# An antibody Fv against a DUF3817 domain-containing protein

The starting design is an antibody Fv that sits across helices and loops of a DUF3817 domain-containing protein from Actinomycetes. All structures and outcomes here are computed predictions, not measurements.

Target: MNDPTLVARIFRVVAIAEAMSWTGLLVGMFVKWVLGTSEIGVQVFGPIHGALFVGYVLVTLWTARLFRWDLWTTAVGLLASIPPLTTIWFERHVARTGRLDADRVRQLAG

Starting design: VH: EVKLLESGPGLVQPSQTLSLTCTVSGFSLAFAPLSWVRQPPGKGLEWIAAINYDGDKDYNSALKSRLSINRDTSKSQVFLKMNSLQTEDTAIYFCTRSFDDYGMDYWGPGTMVTVSS VL: DIQMTQSPPSLSASLGDKVTITCQASQDIKERLAWYQQKPGKAPRQLIRYADELDLGTPSRFSGSGSGRDFSFSISNVASEDIASYYCLQTFLLYTFGAGTKLEIK

Modelled complex:
């Protein structure tokens, strides 16, 4: 069904993109509500963040199934989408602990 | 409170089939994998089989031809069968909740199996 | 299959010593290694996961380190309750235990 190398790469990209969209949304919120000068950042990054949030959730579930994550790891990954920038932490955590190792998944299968 | 309890025949003759049962409580087999580990008297630990929460099964390659692991999630039980027993299969058999991410966090007390004429 | 070579097979220490046990994997297993303590007549107890993370309830005098193929486990200030056998476990490709190290207090 899925190439583990590709799925791991998609997950890492989407986690980083989600965190970057959070940054853009936070900057836009600062400009809109603290400076009061423009709302364009919220108007642009709000929908982008929303789309990436949904994408991140779906990709996280896909990755968790393919890489055989335990339920706790999966729950932490899904919860990482809620605080700003925590998807970067989670991506680094699962990469560091060997939970995104495509070669391992292939060796388990073969 | 997570608990695992092994049960089995204790004494078995060579060439017979060993049947072990692990009864679990405090968690569902639908959400946690389970392994069997054995320890011959005075020797080290040897992993022998696992069943994952989705029903996938893994076996120690040296023993695979003699092993069968199954479960009944509704009864919270995991079953291990080992065919063609020999005296070197004498060991304490443990069941344990095993995660390939981080290890075996809860263990049963083990059941002694002696293979002797 | 992954082989785990654990050294030494036995250790004798005085109370308060620092002891070190090593495990070497036959291939790169990243950080997927756990350490277990087994007291005589008891089931093993997990002390360390991910090579260096203490499990809940593990005293801080226990420590682990390493990645890849070479791993070590240390007990600082050895106490009489630490008399046990210690095992490493790789969790990268299924499960393989090291041969074990018996710790005795002299």
């Amino acid at each position: 069904m899925n190439d583990p190398t590709l799925v791991a790469r998609i997950f890492r990209v989407v986690a980083i993109a989600e965190a970057m969209s959070w940054t853009g949304l936070l900057v836009g919120m600062f400009v809109k509500w603290v400076l009061g000068t423009s709302e364009i950042g919220v108007q642009v990054f709000g929908p982008i963040h929303g789309a990436l949030f949904v994408g991140y959730v779906l990709v996280t579930l896909w990755t968790a199934r393919l890489f055989r994550w335990d339920l706790w790891t999966t729950a932490v990954g899904l919860l990482a989408s809620i605080p700003p920038l925590t998807t970067i932490w989670f991506e680094r955590h699962v990469a560091r602990t060997g939970r995104l190792d495509a070669d391992r998944v292939r060796q388990l299968a073969g | 409170e997570v608990k695992l309890l092994e049960s089995g025949p204790g004494l078995v003759q060579p060439s017979q089939t060993l049947s072990l049962t692990c009864t679990v409580s405090g968690f569902s087999l639908a959400f946690a994998p389970l392994s069997w580990v054995r320890q011959p008297p005075g020797k080290g630990l040897e992993w022998i089989a696992a069943i994952n929460y989705d029903g996938d099964k893994d076996y120690n390659s040296a023993l695979k031809s003699r092993l069968s692991i199954n479960r009944d999630t509704s009864k919270s039980q995991v079953f291990l069968k080992m065919n063609s027993l020999q005296t070197e299969d004498t060991a304490i058999y443990f069941c344990t909740r095993s995660f390939d991410d981080y290890g075996m966090d809860y263990w049963g007390p083990g059941t002694m199996v002696t293979v002797s004429s | 299959d992954i082989q785990m070579t654990q050294s030494p097979p036995s250790l004798s220490a005085s109370l308060g010593d620092k002891v070190t046990i090593t495990c070497q994997a036959s291939q790169d297993i990243k950080e997927r290694l756990a350490w277990y303590q087994q007291k005589p007549g008891k089931a093993p107890r997990q002390l360390i996961r991910y090579a260096d993370e203490l499990d809940l309830g593990t005293p801080s005098r226990f420590s682990g380190s390493g990645s890849g193929r070479d791993f070590s486990f240390s007990i600082s200030n050895v106490a009489s309750e630490d008399i046990a056998s210690y095992y490493c476990l790789q969790t990268f490709l299924l499960y393989t235990f090291g041969a074990g190290t018996k710790l005795e207090i002299k």

Numbering runs sequentially along each chain. The heavy chain meets target Arg68, Asp70 and Leu71, and its CDR-H3 aspartates form salt bridges with target Arg99 and Arg104. The light chain lies along the target from Gly98 to Leu108. Each variant is built on the running best and compared with it.

## Around target Asp70, Arg99 and Arg104

The first variant is heavy-chain Phe99→Val + light-chain Thr91→Arg. The phenylalanine rests on target Asp70, and the threonine grazes target Arg104. The variant is predicted to bind more weakly, with no reliable placement on the target. A lost ring or a new positive charge near an arginine could each be responsible. The starting design stands.

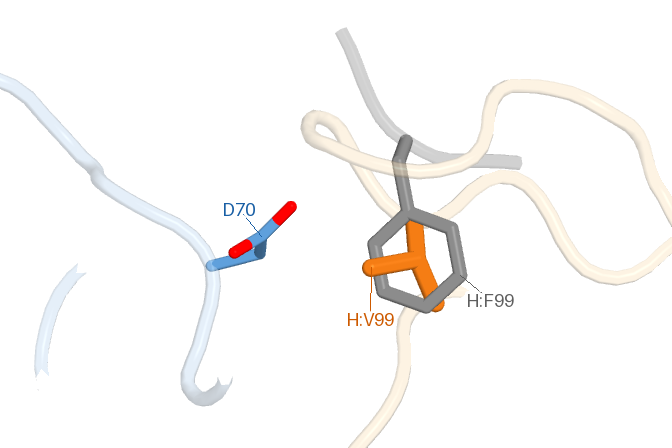
Heavy-chain Phe99→Val, overlaid on the earlier pose beside target Asp70, with the old side chain gray, the new one orange and target residues blue. Only one of the repeated predictions is pictured each time, with dashes for its possible hydrogen bonds; a bond that most other predictions lack is treated as absent in the text.

Light-chain Arg32→Asn replaces an arginine that hydrogen-bonds to the backbone of target Gly98 and lies against target Arg104, a like charge. Predicted binding tightens, and this becomes the running best. Asn32 hydrogen-bonds to target Arg99 and the Thr97 backbone, while heavy-chain Tyr53 gains packing and a few other contacts lapse. A neutral amide probably keeps hydrogen bonding while relieving repulsion.

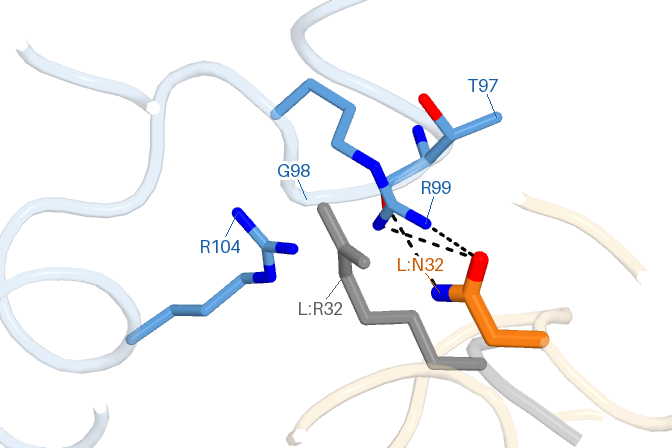
Light-chain Arg32→Asn with target Thr97, Gly98, Arg99 and Arg104.

Heavy-chain Phe31→Leu + light-chain Leu93→Ser alters both ends of the site. Phe31 touches target Leu71, and Leu93 covers target Arg104, Gln107 and Leu108. Predicted binding is about the same, so neither edit is kept. Leu31 still reaches the target leucine, while Ser93 retains only target Gln107. A new hydrogen bond from light-chain Gln27 to that glutamine may help compensate.

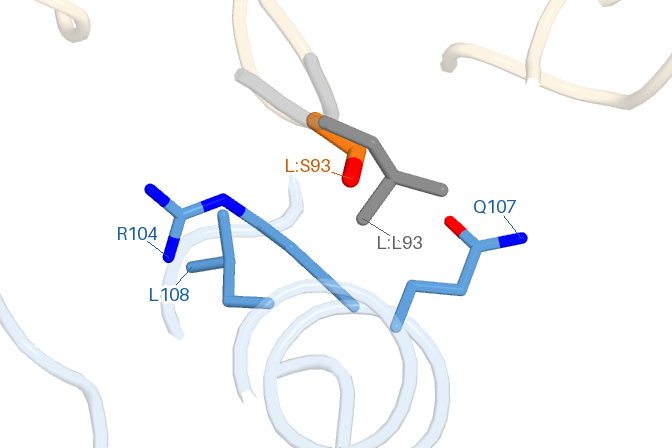
Light-chain Leu93→Ser with target Arg104, Gln107 and Leu108.

Next comes heavy-chain Asp100→Asn + light-chain Phe92→Asp. In the running best, the aspartate touches target Trp72, while Phe92 lies against target Arg104 and hydrogen-bonds to it through its own backbone. The pair is predicted to bind more weakly and is dropped. No dependable pose emerges, so contacts cannot explain the loss or assign it to either edit.

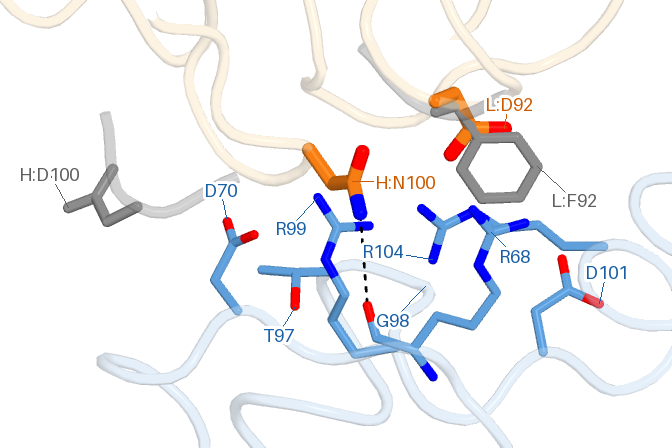
Light-chain Phe92→Asp + heavy-chain Asp100→Asn with target residues including Asp70, Arg99 and Arg104.

Heavy-chain Tyr102→Gly removes a side chain that hydrogen-bonds to target Thr97 and leans on both it and Arg99. Predicted binding hardly changes, and the tyrosine stays. Glycine makes no lasting contact, and heavy-chain Asp101 loses its salt bridge to target Arg99. These interactions apparently contribute little on balance.

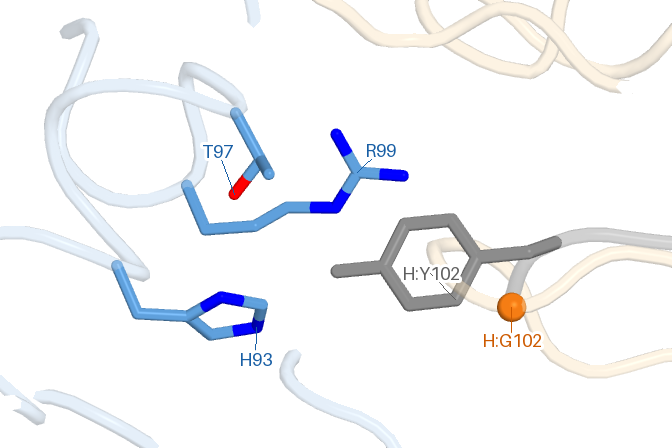
Heavy-chain Tyr102→Gly with target His93, Thr97 and Arg99.

Light-chain Thr91→Trp + Leu93→Ser changes a threonine whose backbone hydrogen-bonds to target Arg99, along with the leucine over target Arg104, Gln107 and Leu108. This variant is predicted to bind more weakly and is set aside. Trp91 only brushes the arginine, and Ser93 again touches just target Gln107. Since serine was tolerated in another pairing, the bulky tryptophan is the likelier cause, though it is not tested alone.

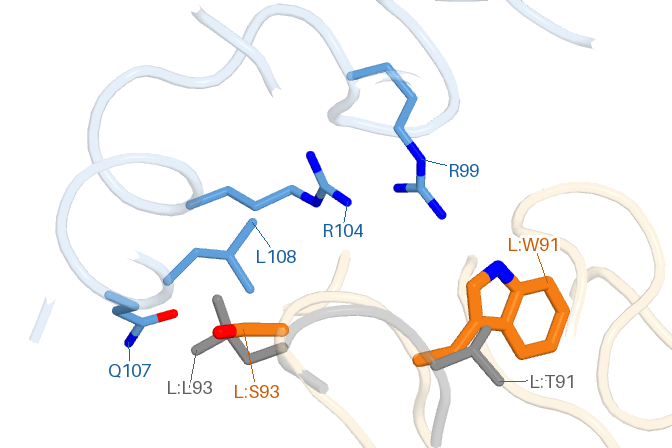
Light-chain Thr91→Trp + Leu93→Ser with target Arg99, Arg104, Gln107 and Leu108.

Heavy-chain Asp101→Gln neutralizes a residue that forms a salt bridge with target Arg99 but also presses against negatively charged target Asp70, hydrogen-bonding to it through the backbone. The prediction is essentially level, and the edit is not kept. Gln101 hydrogen-bonds to target Thr73 and Arg99. Losing an attraction and a repulsion together may roughly cancel.

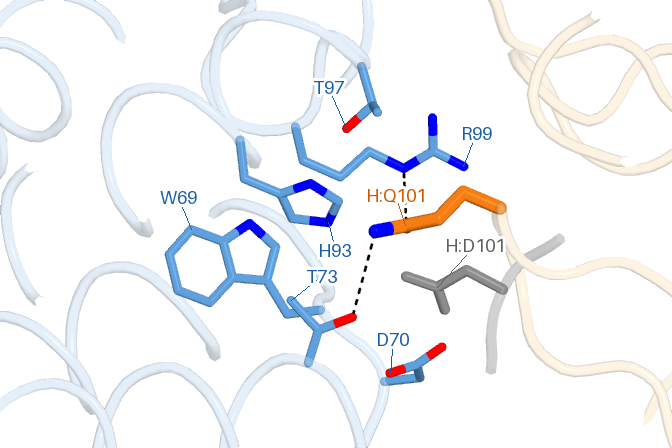
Heavy-chain Asp101→Gln with target residues including Asp70, Thr73 and Arg99.

Light-chain Leu93→Met puts an unbranched chain where leucine meets target Arg104, Gln107 and Leu108. It is predicted to bind more weakly, so leucine remains. Methionine keeps the last two contacts and loses the arginine. The contacts do not explain the result, since the earlier serine pairing gave up more without a predicted penalty.

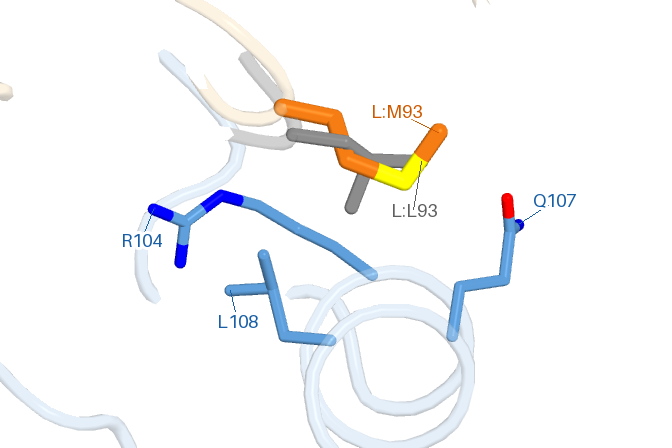
Light-chain Leu93→Met with target Arg104, Gln107 and Leu108.

## The helices at target Arg65 and Leu71

Heavy-chain Asp54→Gln alters a CDR-H2 residue that forms a salt bridge with target Arg65. The variant is predicted to bind more tightly and becomes the running best. Gln54 both hydrogen-bonds to the arginine and lies along it, and nearby heavy-chain Asp56 gains a salt bridge with target Arg68, although light-chain Lys30 loses one with target Asp101. The longer, neutral side chain may let this acidic loop settle better against both arginines.

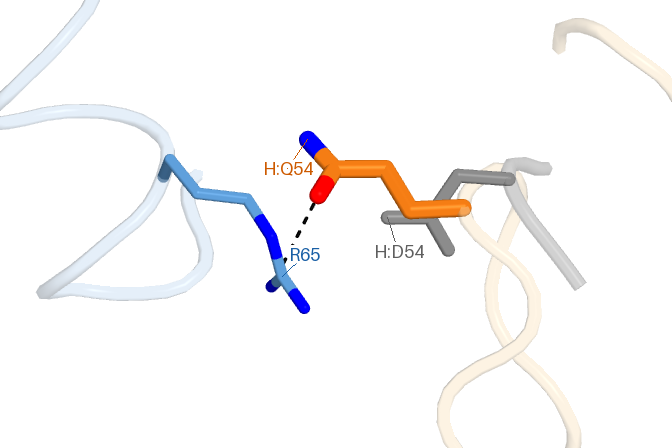
Heavy-chain Asp54→Gln with target Arg65.

Heavy-chain Phe31→Trp enlarges the ring resting on target Leu71. Predicted binding is much as before, and phenylalanine stays. Tryptophan touches the same leucine and finds no new partner, so its extra surface seems to go unused.

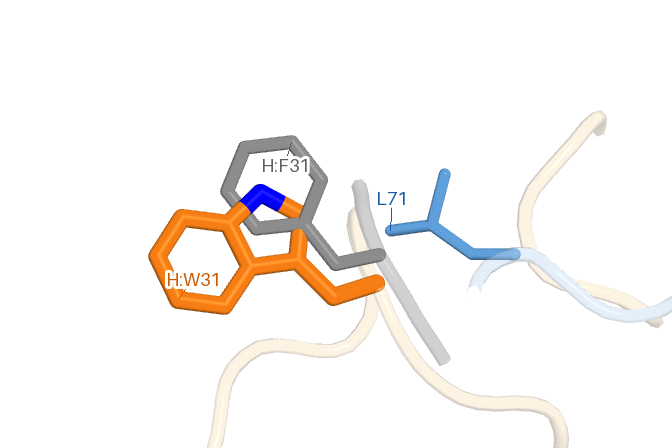
Heavy-chain Phe31→Trp with target Leu71.

Heavy-chain Phe31→Leu + Asp101→Asn combines that position with the aspartate contacting target Asp70, Thr73 and Arg99. Again predicted binding barely moves, and neither edit is retained. Leu31 maintains the contact with target Leu71, while Asn101 keeps only the hydrogen bond to target Thr73. As with glutamine, the charge here appears dispensable.

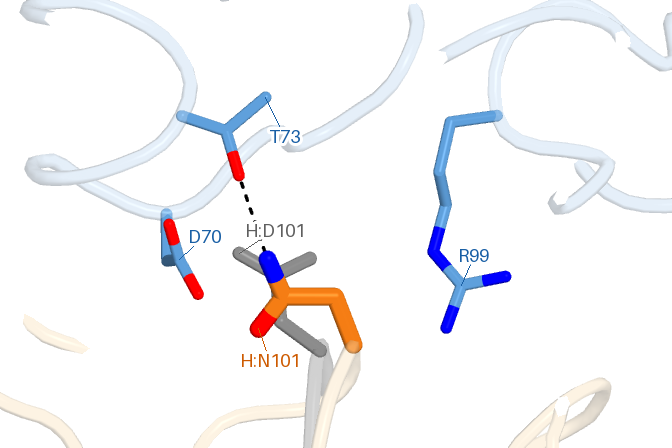
Heavy-chain Asp101→Asn with target Asp70, Thr73 and Arg99.

## The loop at target Gly98

In light-chain Lys30→Tyr + Phe92→Gln, the outgoing lysine lies on target Thr97 and Gly98. The phenylalanine covers target Gly98, Asp101 and Arg104, with a backbone hydrogen bond to the last. The pair is predicted to bind more tightly and is carried forward. Tyr30 spreads over target Thr97, Gly98 and Asp101 and hydrogen-bonds to the aspartate. Gln92 keeps the backbone bond and adds a hydrogen bond to the target Gly98 backbone. Both plausibly suit an exposed, polar loop, outweighing a few polar contacts lost elsewhere, but their shares cannot be separated.

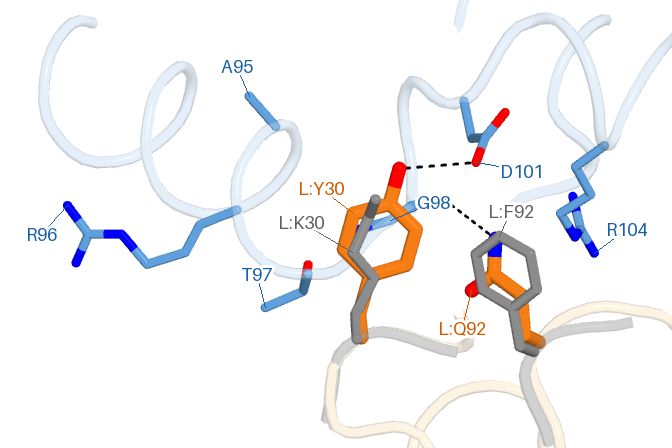
Light-chain Lys30→Tyr + Phe92→Gln with target residues including Thr97, Gly98, Asp101 and Arg104.

Light-chain Tyr30→Leu + Gln92→Phe puts hydrophobic side chains in place of those hydrogen-bonding to target Asp101 and Gly98. This variant is predicted to bind far more weakly and is discarded. Leu30 merely skims target Arg96 through Gly98, and Phe92 lies on target Asp101 and Arg104. Both side-chain hydrogen bonds vanish. The previous running best also had Phe92, so the size of the drop suggests that leucine fits position 30 poorly.

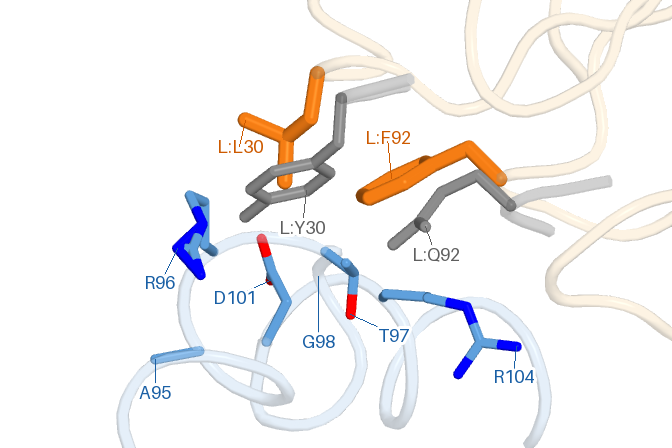
Light-chain Tyr30→Leu + Gln92→Phe with target residues including Arg96, Thr97, Gly98 and Asp101.

## From target Arg65 to Leu71

Heavy-chain Phe31→Asp swaps the ring on target Leu71 for a small acid. Predicted binding is about unchanged, and the edit is left behind. Even aspartate touches the leucine, which suggests that this contact is insensitive to side-chain chemistry.

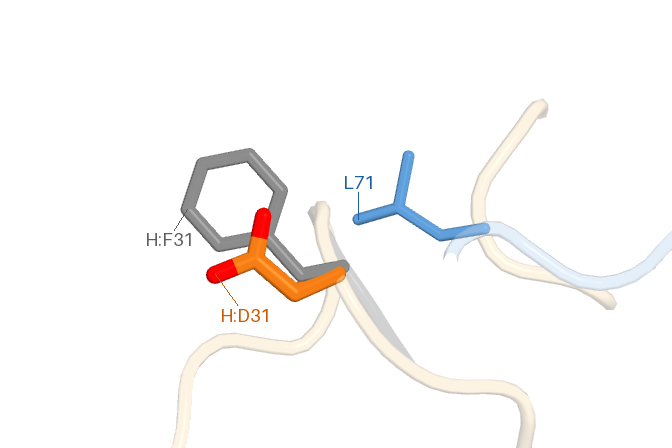
Heavy-chain Phe31→Asp with target Leu71.

Heavy-chain Asp56→Ala + Asp100→Glu changes two acids. Asp56 forms salt bridges with target Arg65 and Arg68. Asp100 forms one with target Arg104, and its backbone hydrogen-bonds to target Asp70. Weaker binding is predicted, and both aspartates stay. Ala56 makes no lasting contact, and heavy-chain Gln54 lets go of target Arg65. Glu100 keeps its salt bridge but loses the backbone bond. Disengaging CDR-H2 from the arginines is a likely cause, though the glutamate may contribute.

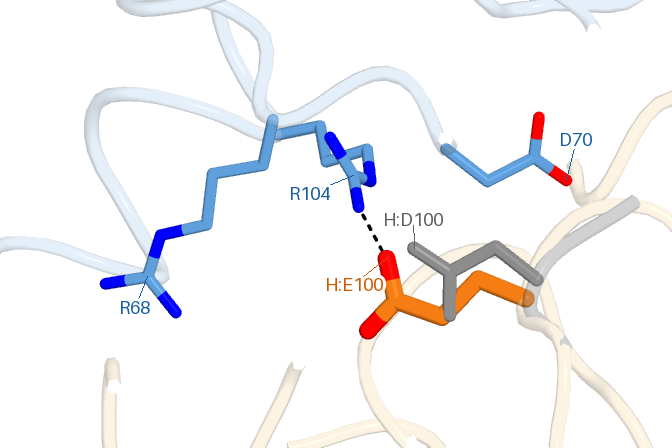
Heavy-chain Asp100→Glu with target Arg68, Asp70 and Arg104.

Heavy-chain Tyr53→Phe removes the hydroxyl from a ring lying on target Asp70 and Leu71. The two designs are predicted to bind about equally, so tyrosine remains. Phenylalanine makes the same contacts, implying that the hydroxyl adds little.

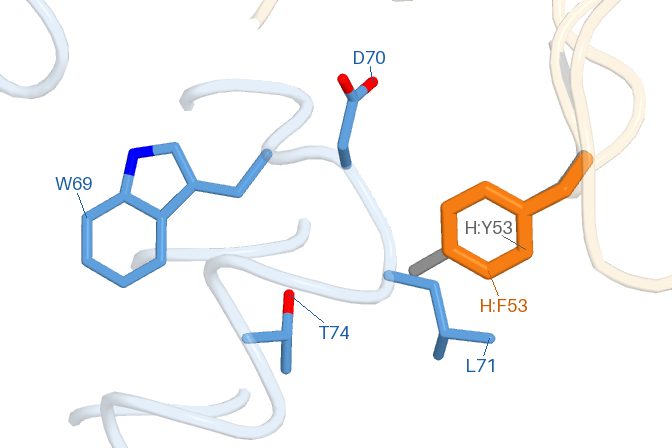
Heavy-chain Tyr53→Phe with target Trp69, Asp70, Leu71 and Thr74.

## The whole interface

The best design carries heavy-chain Asp54→Gln and light-chain Lys30→Tyr + Arg32→Asn + Phe92→Gln. It is predicted to bind far more tightly than the starting design, with a confidently modelled interface.

Final design: VH: EVKLLESGPGLVQPSQTLSLTCTVSGFSLAFAPLSWVRQPPGKGLEWIAAINYQGDKDYNSALKSRLSINRDTSKSQVFLKMNSLQTEDTAIYFCTRSFDDYGMDYWGPGTMVTVSS VL: DIQMTQSPPSLSASLGDKVTITCQASQDIYENLAWYQQKPGKAPRQLIRYADELDLGTPSRFSGSGSGRDFSFSISNVASEDIASYYCLQTQLLYTFGAGTKLEIK

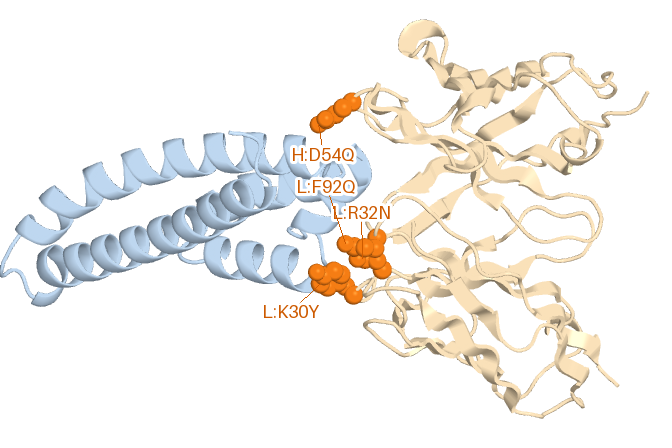
The final complex, with the target pale blue, the binder pale orange and the side chains that differ from the start as orange spheres.

Against this arginine-rich surface, the predictions favor well-placed neutral hydrogen bonders supported by acids. Along the target's Thr97 to Arg104 stretch, they favor light-chain Asn32 and the pairing of Tyr30 with Gln92. Facing target Arg65 and Arg68, they favor heavy-chain Gln54 beside the retained Asp56 and Asp58. Heavy-chain Phe99 and Asp100 and light-chain Thr91 seem worth keeping, though they were changed only in pairs. Heavy-chain positions 31, 101 and 102 tolerate the substitutions tried, and either ring serves at 53.

The predictions disfavor arginine at light-chain 32, methionine at light-chain 93 and, most strongly, leucine and phenylalanine together at light-chain 30 and 92. Less certainly, they argue against bulky side chains at light-chain 91 and against removing the acid at heavy-chain 56.